# Tuning an antibody against glr3835, swap by swap

An arginine stands out on the UPF0235 protein glr3835 from Gloeobacter violaceus: a long, charged side chain beside a helical face of small alanines and a leucine. Our binder, an antibody Fv, spans both kinds of surface. All structures and outcomes here are model predictions, not experimental results.

Target sequence: MRSPLPPMPDPEAFPPGAVSVDAGGITLTVWAQPRASCSEVVGWQQNAFKVRLAAPPVEGKANAECVALIAAFFGVPRRQVSLVQGQQGRHKKIRIEAPADLLLVALQKLS

Starting binder: VH: EVQLVQSGAEVKKPGSSVKVSCKASGYDFTSSFIHWVRQAPGQGLEWIGEIFPSAGYTNYNQKFKDRATLTVDKSTSTAYMELSSLRSEDTAVYYCARDDVELGYPSVLDIWGQGTLVTVSS VL: DIQMTQSPSSVSASVGDRVTITCKASQGISNYLAWYQQKPGKSPKLLIYAVDKLASGVPSRFSDSGSGTDFTLTISSLQPEDFATYFCQQSYSLPHTFGGGTKVEIK

Here is the predicted structure of the unmutated complex.
């Protein structure tokens, strides 16, 4: 018998299409801005999770830093965070494999 | 040459705090995690936590969460570990270690500092 | 927490011997395992990560095998500089944890 899933958070807490939830975790729509002065989570902007990356716009470096920043933000091992879409663009889909209720609580603190 | 150079040995009384520094050189300090690991005399290795210097985000071993504070100074490429409410069982060598994000494999500690002995005694 | 159990705790060996050290995880960790060498009074040094990747400058006499929960470090022909303590480390989950160590001593 599996444990019941936590209730979905208030839909108004997250922009439309920005967060996709399932039993294994979440998928975020991320807007990444490279060549920033520092790496940071900015918050919600234009229906995406906006991050700034210090890395140059060399695709491999910025993607690796994006994954590292997201993993550090949620406090999960980097192996649990992966780029699933948007490797060449600024808009990315980032998968986080962890209990969804814990991840959503972290996201609600931004709002 | 990639290096992590730590501050010198310290002798502390129970109940006090210690702050160990770890100065990085020879690589991009902001593109790697810094981990802190300790080793009590004659014993194995114990992970204290990690910091991502670019954003200052930290993860702690739950055992140390209420007593350990990891910080960085990006302008000097230096990481710090502060441990408060010291007890005699905190006597250990404290290491900083680099986890290079560009290695392509997470949480592998490829460069270690020389270690800082912290002795807690009355 | 994932517990890492190393065996043996020590081994006595001669130069030229084949030495094997085992590391067992309390749950599956895929290939998120690294090995470190530590000489007395020195900091640990990375030897192998991801089971099959040698760190820069590490001689090919060091190898690792296994997956999931059971891993083996092998030194195919022990050299004088290999007398040290060896630790495994899992990076699968937080907190990252180390094995208790295996001391390789001269016979």
């Amino acid at each position: 018998m599996r444990s019941p899933l936590p209730p979905m958070p208030d839909p108004e807490a997250f922009p439309p299409g920005a967060v996709s939830v399932d039993a294994g975790g979440i998928t975020l729509t991320v807007w990444a801005q490279p060549r920033a002065s520092c790496s940071e989570v900015v918050g919600w902007q234009q229906n995406a999770f906006k991050v700034r990356l210090a890395a140059p716009p060399v695709e491999g470096k910025a993607n690796a830093e994006c994954v590292a920043l997201i993993a550090a933000f949620f406090g999960v091992p980097r192996r649990q965070v992966s780029l699933v879409q948007g490797q060449q663009g600024r808009h990315k889909k980032i998968r986080i494999e962890a209990p969804a209720d814990l991840l959503l609580v972290a996201l609600q603190k931004l709002s | 040459e990639v290096q992590l150079v730590q501050s010198g040995a310290e002798v502390k009384k129970p109940g006090s705090s210690v702050k160990v520094s770890c100065k990085a050189s020879g690589y991009d300090f902001t593109s790697s995690f810094i981990h802190w690991v300790r080793q009590a005399p004659g014993q194995g290795l114990e992970w204290i936590g990690e910091i991502f210097p670019s954003a200052g985000y930290t993860n702690y071993n739950q055992k140390f969460k209420d007593r350990a504070t990891l910080t960085v100074d990006k302008s000097t490429s230096t990481a710090y570990m502060e441990l408060s409410s010291l007890r005699s069982e905190d006597t250990a060598v404290y290491y900083c270690a680099r986890d290079d994000v560009e290695l392509g494999y997470p949480s592998v500690l490829d460069i270690w500092g020389q270690g800082t002995l912290v002795t807690v005694s009355s | 927490d994932i517990q890492m159990t190393q065996s043996p705790s020590s081994v006595s060996a001669s130069v030229g011997d084949r030495v094997t050290i085992t590391c067992k995880a309390s749950q599956g960790i895929s290939n998120y395992l690294a090995w470190y060498q530590q000489k007395p009074g020195k900091s640990p040094k990375l030897l192998i990560y991801a089971v099959d990747k040698l760190a820069s400058g590490v001689p090919s006499r060091f190898s690792d095998s296994g997956s999931g929960t059971d891993f083996t470090l092998t030194i195919s022909s022990l050299q004088p500089e290999d007398f040290a303590t060896y630790f495994c480390q899992q990076s699968y989950s937080l907190p990252h944890t180390f094995g208790g160590g295996t001391k390789v001593e001269i016979k």

Numbering runs sequentially along each chain, not by an antibody scheme. That arginine, target R78, forms a salt bridge with heavy-chain D99. Heavy-chain F33, F52 and Y57 cover the target helix around A68, L69 and A72, while the light chain meets target V76, P77 and R79. Each trial is compared with the reference, the best design so far.

## Heavy-chain S to Q at position 54, light-chain Y to K at position 32

Are these swaps tolerated without loss of affinity? No, predicted affinity falls sharply. Heavy-chain S54 hydrogen-bonds to target S39, and light-chain Y32 rests against target R79. The variant has no reliable pose. Lysine may repel that arginine, but neither swap is tested alone.

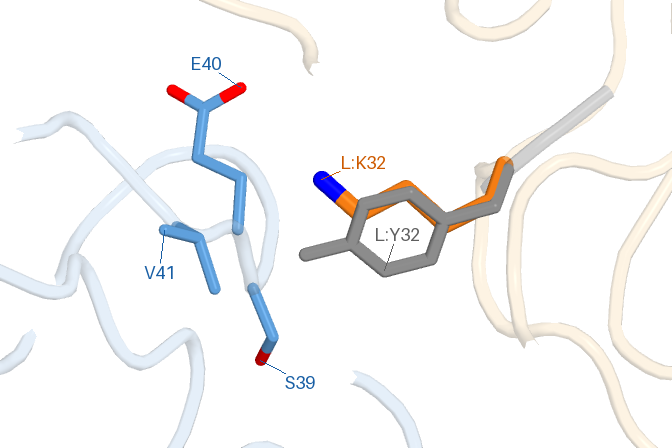
Light-chain Y to K at position 32 near target S39, E40 and V41, with the old binder overlaid on the new pose (old side chain gray, new orange, target blue). In every panel, a dashed line is a polar contact in that particular model; the discussion ignores those that don't recur across predictions.

## Heavy-chain A to Q at position 55, light-chain Y to E at position 32

Would this variant outcompete the reference? No, it is predicted to lose badly. Heavy-chain A55 grazes target S39 and L69, where glutamine may not fit. Glutamate could complement target R79, but it costs the ring of light-chain Y32. With no dependable pose, either explanation is a guess.

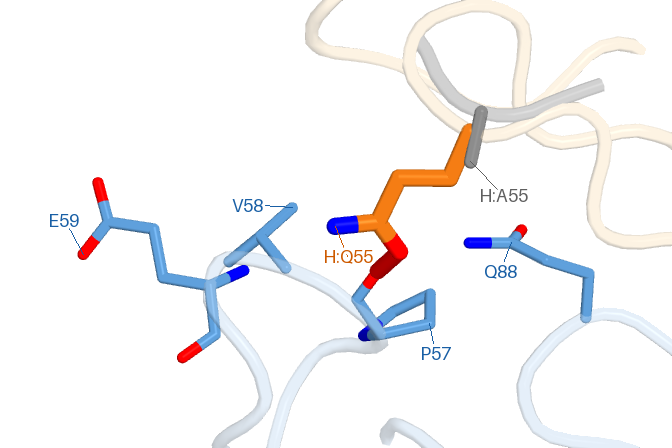
Heavy-chain A to Q at position 55 near target P57, V58 and E59, with the old binder overlaid on the new pose.

## Heavy-chain S to D at position 107

Is this swap expected to increase affinity? No, little change is expected. A hydrogen bond to target R78 becomes a salt bridge. Meanwhile, the heavy chain gains contacts with target E65, but its F33 and F52 lose target A72. The gains and losses may cancel, and the starting design stays the reference.

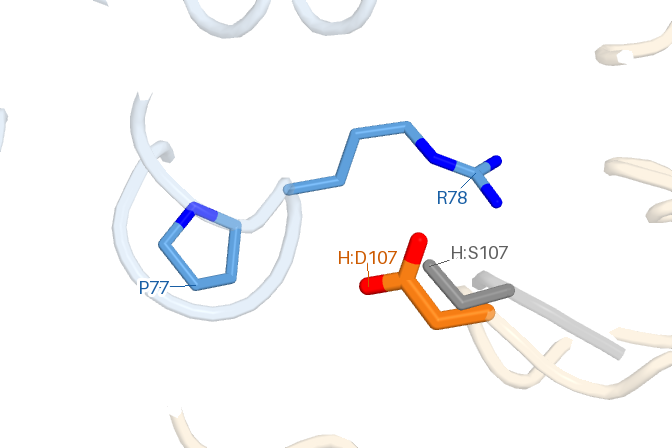
Heavy-chain S to D at position 107, with target P77 and R78.

## Heavy-chain D to E at position 99 and V to R at position 101

Does affinity survive this pair? No, a large loss is predicted, and the binder's placement becomes uncertain. In the reference, heavy-chain D99 pairs with target R78 and heavy-chain V101 covers target A64 and A68. A longer acid could misalign the salt bridge, and arginine seems a poor match for nonpolar alanines.

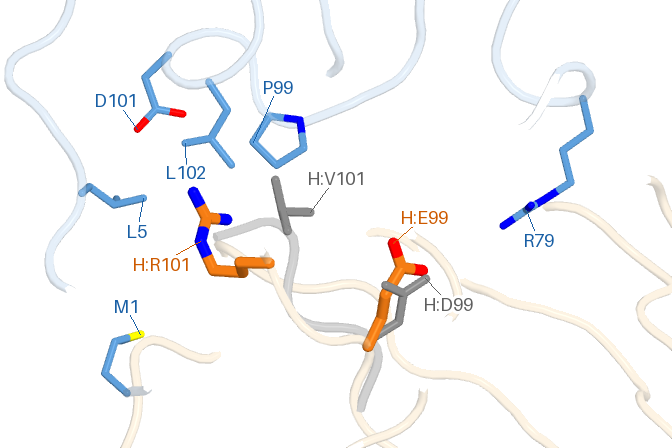
Heavy-chain D to E at position 99 and V to R at position 101 near target R79, P99 and D101, with the old binder overlaid on the new pose.

## Heavy-chain S to A at position 54 and Y to K at position 57

Would this pair beat the reference to the target? No, it is modelled as far weaker, with no convincing pose. Alanine cannot make serine's side-chain hydrogen bonds to target S39. Lysine puts a charge where tyrosine covers target V41, L69, A72 and F73, plausibly a bad trade on such a hydrophobic patch.

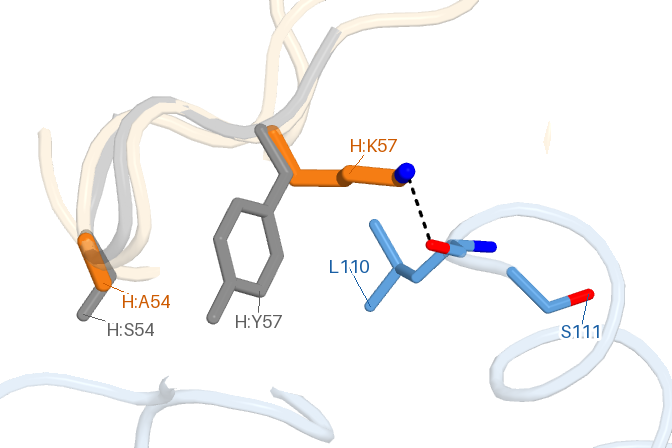
Heavy-chain S to A at position 54 and Y to K at position 57 near target L110 and S111, with the old binder overlaid on the new pose.

## Heavy-chain S to G at position 54 and S to D at position 107, light-chain L to H at position 94

Should these swaps raise affinity? Yes, an increase is expected, and all three enter the reference. Heavy-chain G54 gives up the hydrogen bonds to target S39, and heavy-chain D107 only brushes target P77 and R78. Light-chain H94 lies against target V76 and P77, just as leucine does, while heavy-chain S31 picks up target E65. These contacts don't readily explain the gain.

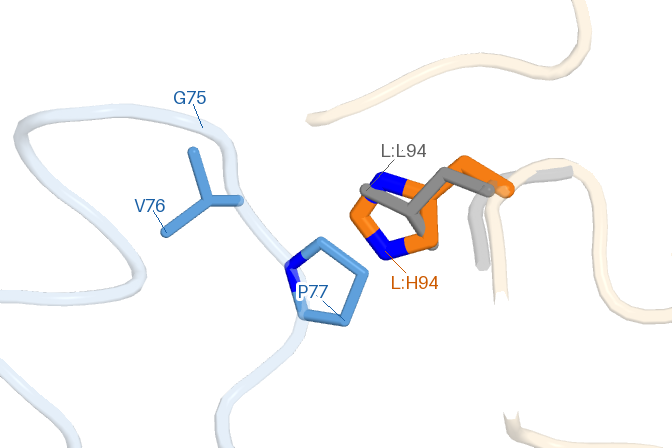
Light-chain L to H at position 94, with target G75, V76 and P77.

## Heavy-chain T to S at position 30, light-chain H to L at position 94

Are these swaps tolerated? Probably not: predicted affinity appears to drop. Heavy-chain position 30 only skims the target either way. The restored leucine keeps target P77 but loses V76, hinting that histidine fits this loop better, though its effect is not isolated.

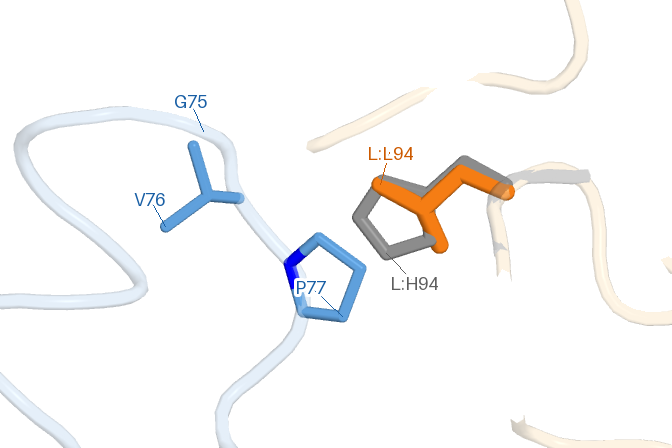
Light-chain H to L at position 94, with target G75, V76 and P77.

## Heavy-chain Y to L at position 57 and L to A at position 109, light-chain Y to F at position 32

Would this trio outcompete the reference? No, it is predicted to lose narrowly. Heavy-chain L57 retains only target A72 from tyrosine's patch, and heavy-chain F52 trades target L69 and A72 for E65. Light-chain F32 still meets target R79, and heavy-chain position 109 makes no lasting contact. New packing, including heavy-chain V101 against target R78, may soften the loss.

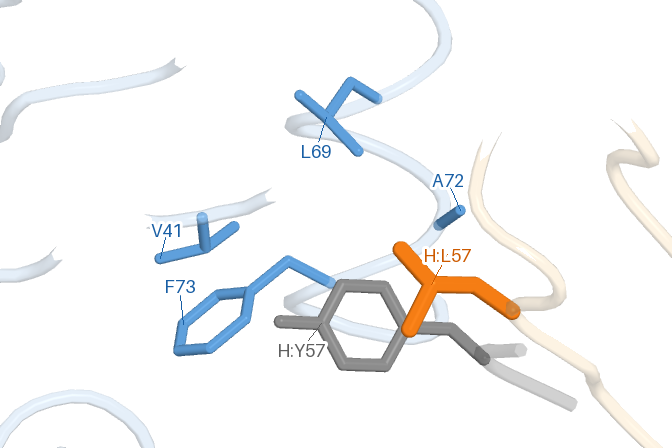
Heavy-chain Y to L at position 57, with target V41, L69, A72 and F73.

## Heavy-chain Y to L at position 57 alone

Is this single swap expected to increase affinity? No, a decrease looks likely in the prediction. Leucine reaches target A72 and F73 but misses V41 and L69. Light-chain H94 gains a hydrogen bond to the target G75 backbone, while heavy-chain A55 loses one to target S39. The patch seems to favor tyrosine's broad ring.

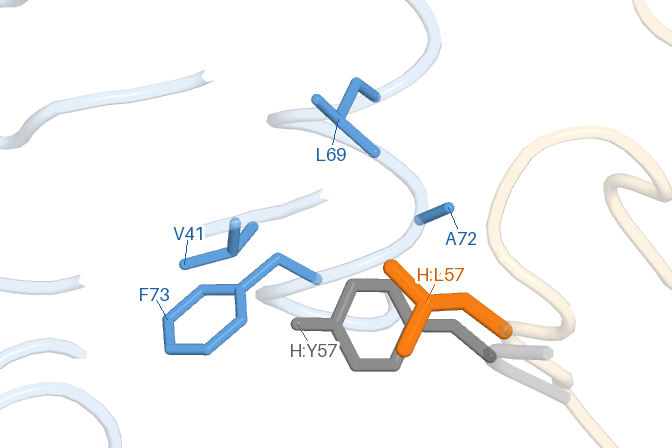
The lone heavy-chain swap of Y to L at position 57, with target V41, L69, A72 and F73.

## Light-chain Y to E at position 92 and H to M at position 94

Can the binder take these swaps without losing affinity? No, computed affinity drops steeply, and no trustworthy pose emerges. Light-chain Y92 holds target R79 through packing and a backbone hydrogen bond, while light-chain H94 covers target V76 and P77. Removing both rings may leave that stretch poorly supported.

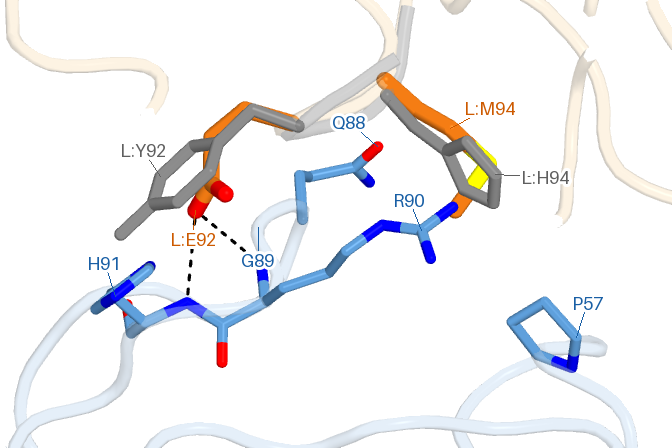
Light-chain Y to E at position 92 and H to M at position 94 near target Q88, R90 and H91, with the old binder overlaid on the new pose.

## Heavy-chain S to R at position 31

Would this variant win against the reference? No, it is predicted to lose. Serine already touches target E65. Arginine adds a salt bridge there and reaches target A55, but heavy-chain F33 loses target A68. The new charge pair may not repay the disturbed packing.

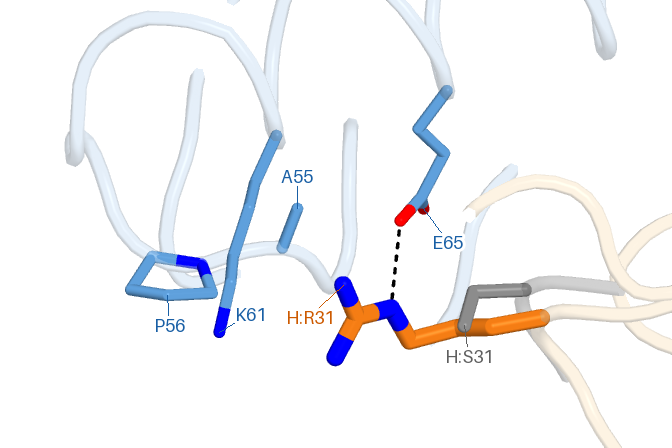
Heavy-chain S to R at position 31, with target A55, P56, K61 and E65.

## Heavy-chain F to V at position 52 and D to Q at position 107

Should this pair increase affinity? No, a large decrease is expected, with the pose in doubt. Heavy-chain F52 spreads across target S39, A68, L69 and A72, whereas heavy-chain D107 hardly reaches the target. Shrinking the ring to valine is the likelier cause, though unproven.

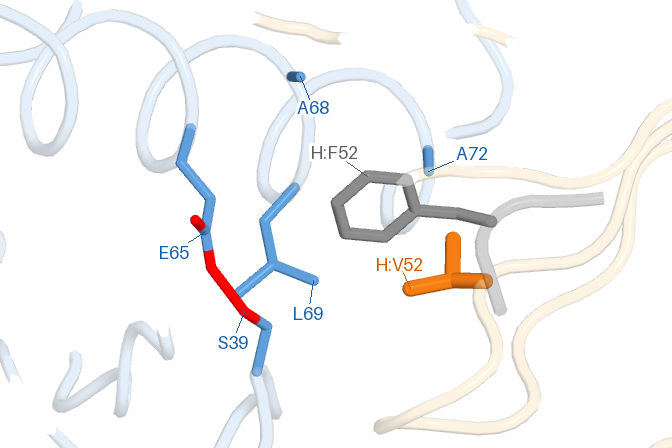
Heavy-chain F to V at position 52, with target S39, A68, L69 and A72.

## Light-chain S to T at position 91 and H to F at position 96

Are these swaps tolerated? Yes, predicted affinity even improves, and both join the reference. Neither old residue has a steady hold on the target. Now light-chain T91 grazes target R79, and light-chain F96 settles against target P77. Aromatic rings often pack well with proline, which could account for some of the pair's gain.

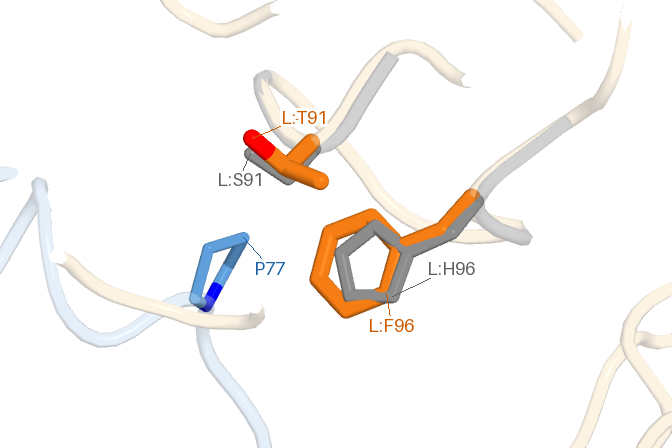
Light-chain S to T at position 91 and H to F at position 96, with target P77.

## Heavy-chain E to Q at position 102

Would this variant outcompete the reference? Yes, plausibly, by a slight predicted margin, so it becomes the reference. Both side chains lie against target K61, but glutamine adds a hydrogen bond to its backbone. An amide can donate a hydrogen bond where a carboxylate cannot, which may outweigh the lost charge.

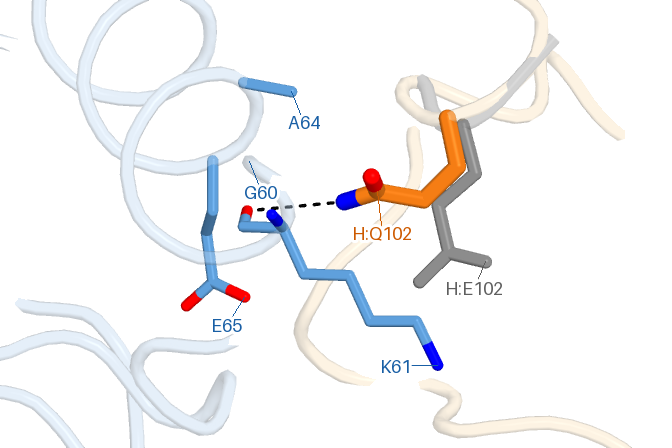
Heavy-chain E to Q at position 102, with target G60, K61, A64 and E65.

## Heavy-chain S to A at position 31 and V to I at position 101

Is this pair expected to increase affinity? Yes, an increase is expected, and both swaps carry forward. Where valine meets target A68 and R78, the larger isoleucine follows the target helix over A64, E65 and A68. Heavy-chain A31 lets go of target E65, and heavy-chain Q102 loses its new hydrogen bond. Better helix coverage may compensate, but the credit belongs to the pair.

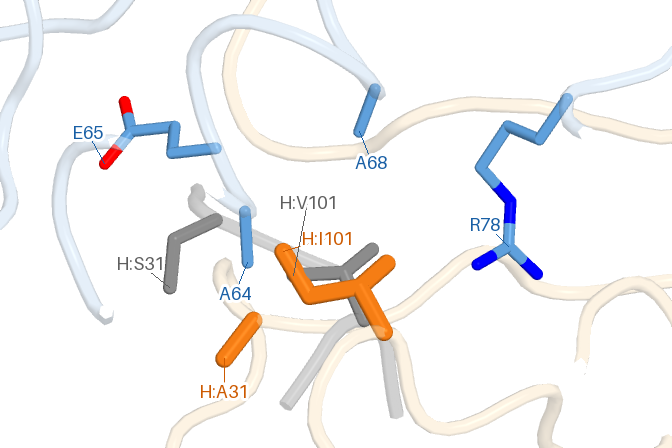
Heavy-chain S to A at position 31 and V to I at position 101, with target A64, E65, A68 and R78.

## Heavy-chain P to Y at position 106, light-chain Y to F at position 32 and H to F at position 94

Are these swaps tolerated without loss of affinity? Yes, predicted affinity is about unchanged, and the reference stands. Heavy-chain Y106 largely gives up proline's packing against target R78 and R79. Light-chain F32 keeps target R79, and light-chain F94 adds target G75 to V76 and P77. Together with new heavy-chain contacts at target S39 and R78, that may balance the loss.

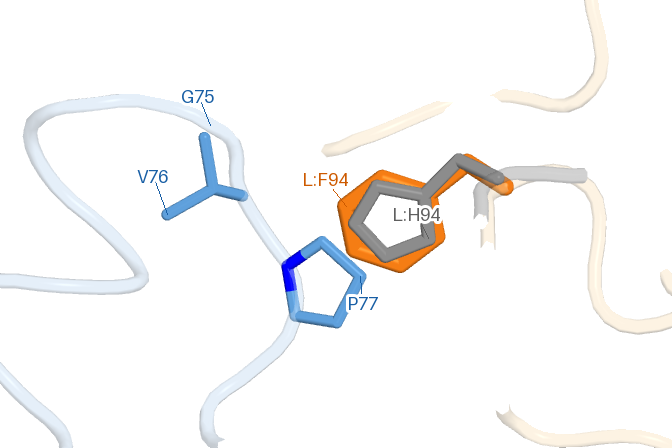
Light-chain H to F at position 94, with target G75, V76 and P77.

## What this target wants

The best design carries heavy-chain A31, G54, I101, Q102 and D107 with light-chain T91, H94 and F96. It is predicted to bind far better than the start, through a confidently modelled interface.

Final binder: VH: EVQLVQSGAEVKKPGSSVKVSCKASGYDFTASFIHWVRQAPGQGLEWIGEIFPGAGYTNYNQKFKDRATLTVDKSTSTAYMELSSLRSEDTAVYYCARDDIQLGYPDVLDIWGQGTLVTVSS VL: DIQMTQSPSSVSASVGDRVTITCKASQGISNYLAWYQQKPGKSPKLLIYAVDKLASGVPSRFSDSGSGTDFTLTISSLQPEDFATYFCQQTYSHPFTFGGGTKVEIK

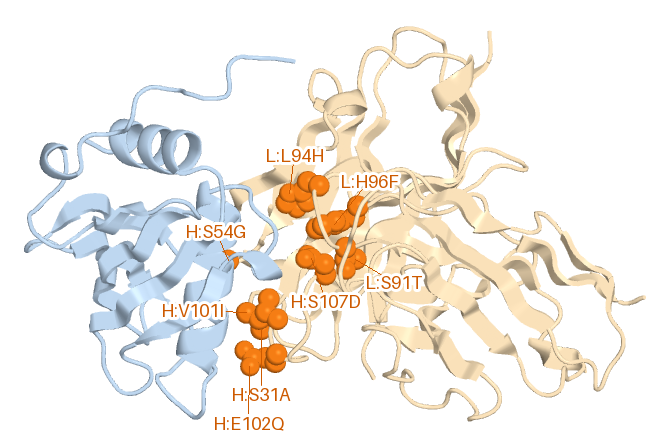
The whole final complex, with the target pale blue, the binder pale orange and the changed side chains as orange spheres.

The predictions favor broad nonpolar cover for the target helix: aromatic rings at heavy-chain positions 33, 52 and 57, with isoleucine at 101 and neutral glutamine at 102. The favored design keeps heavy-chain D99 paired with target R78, and light-chain Y32 and Y92 against target R79. It also sets the rings of light-chain H94 and F96 against target P77.

The predictions argue against shrinking the helix-facing rings or replacing interface aromatics with charged residues, although most of that evidence comes from combined swaps. An extra salt bridge is no shortcut either: neither single swap that adds one improves predicted affinity.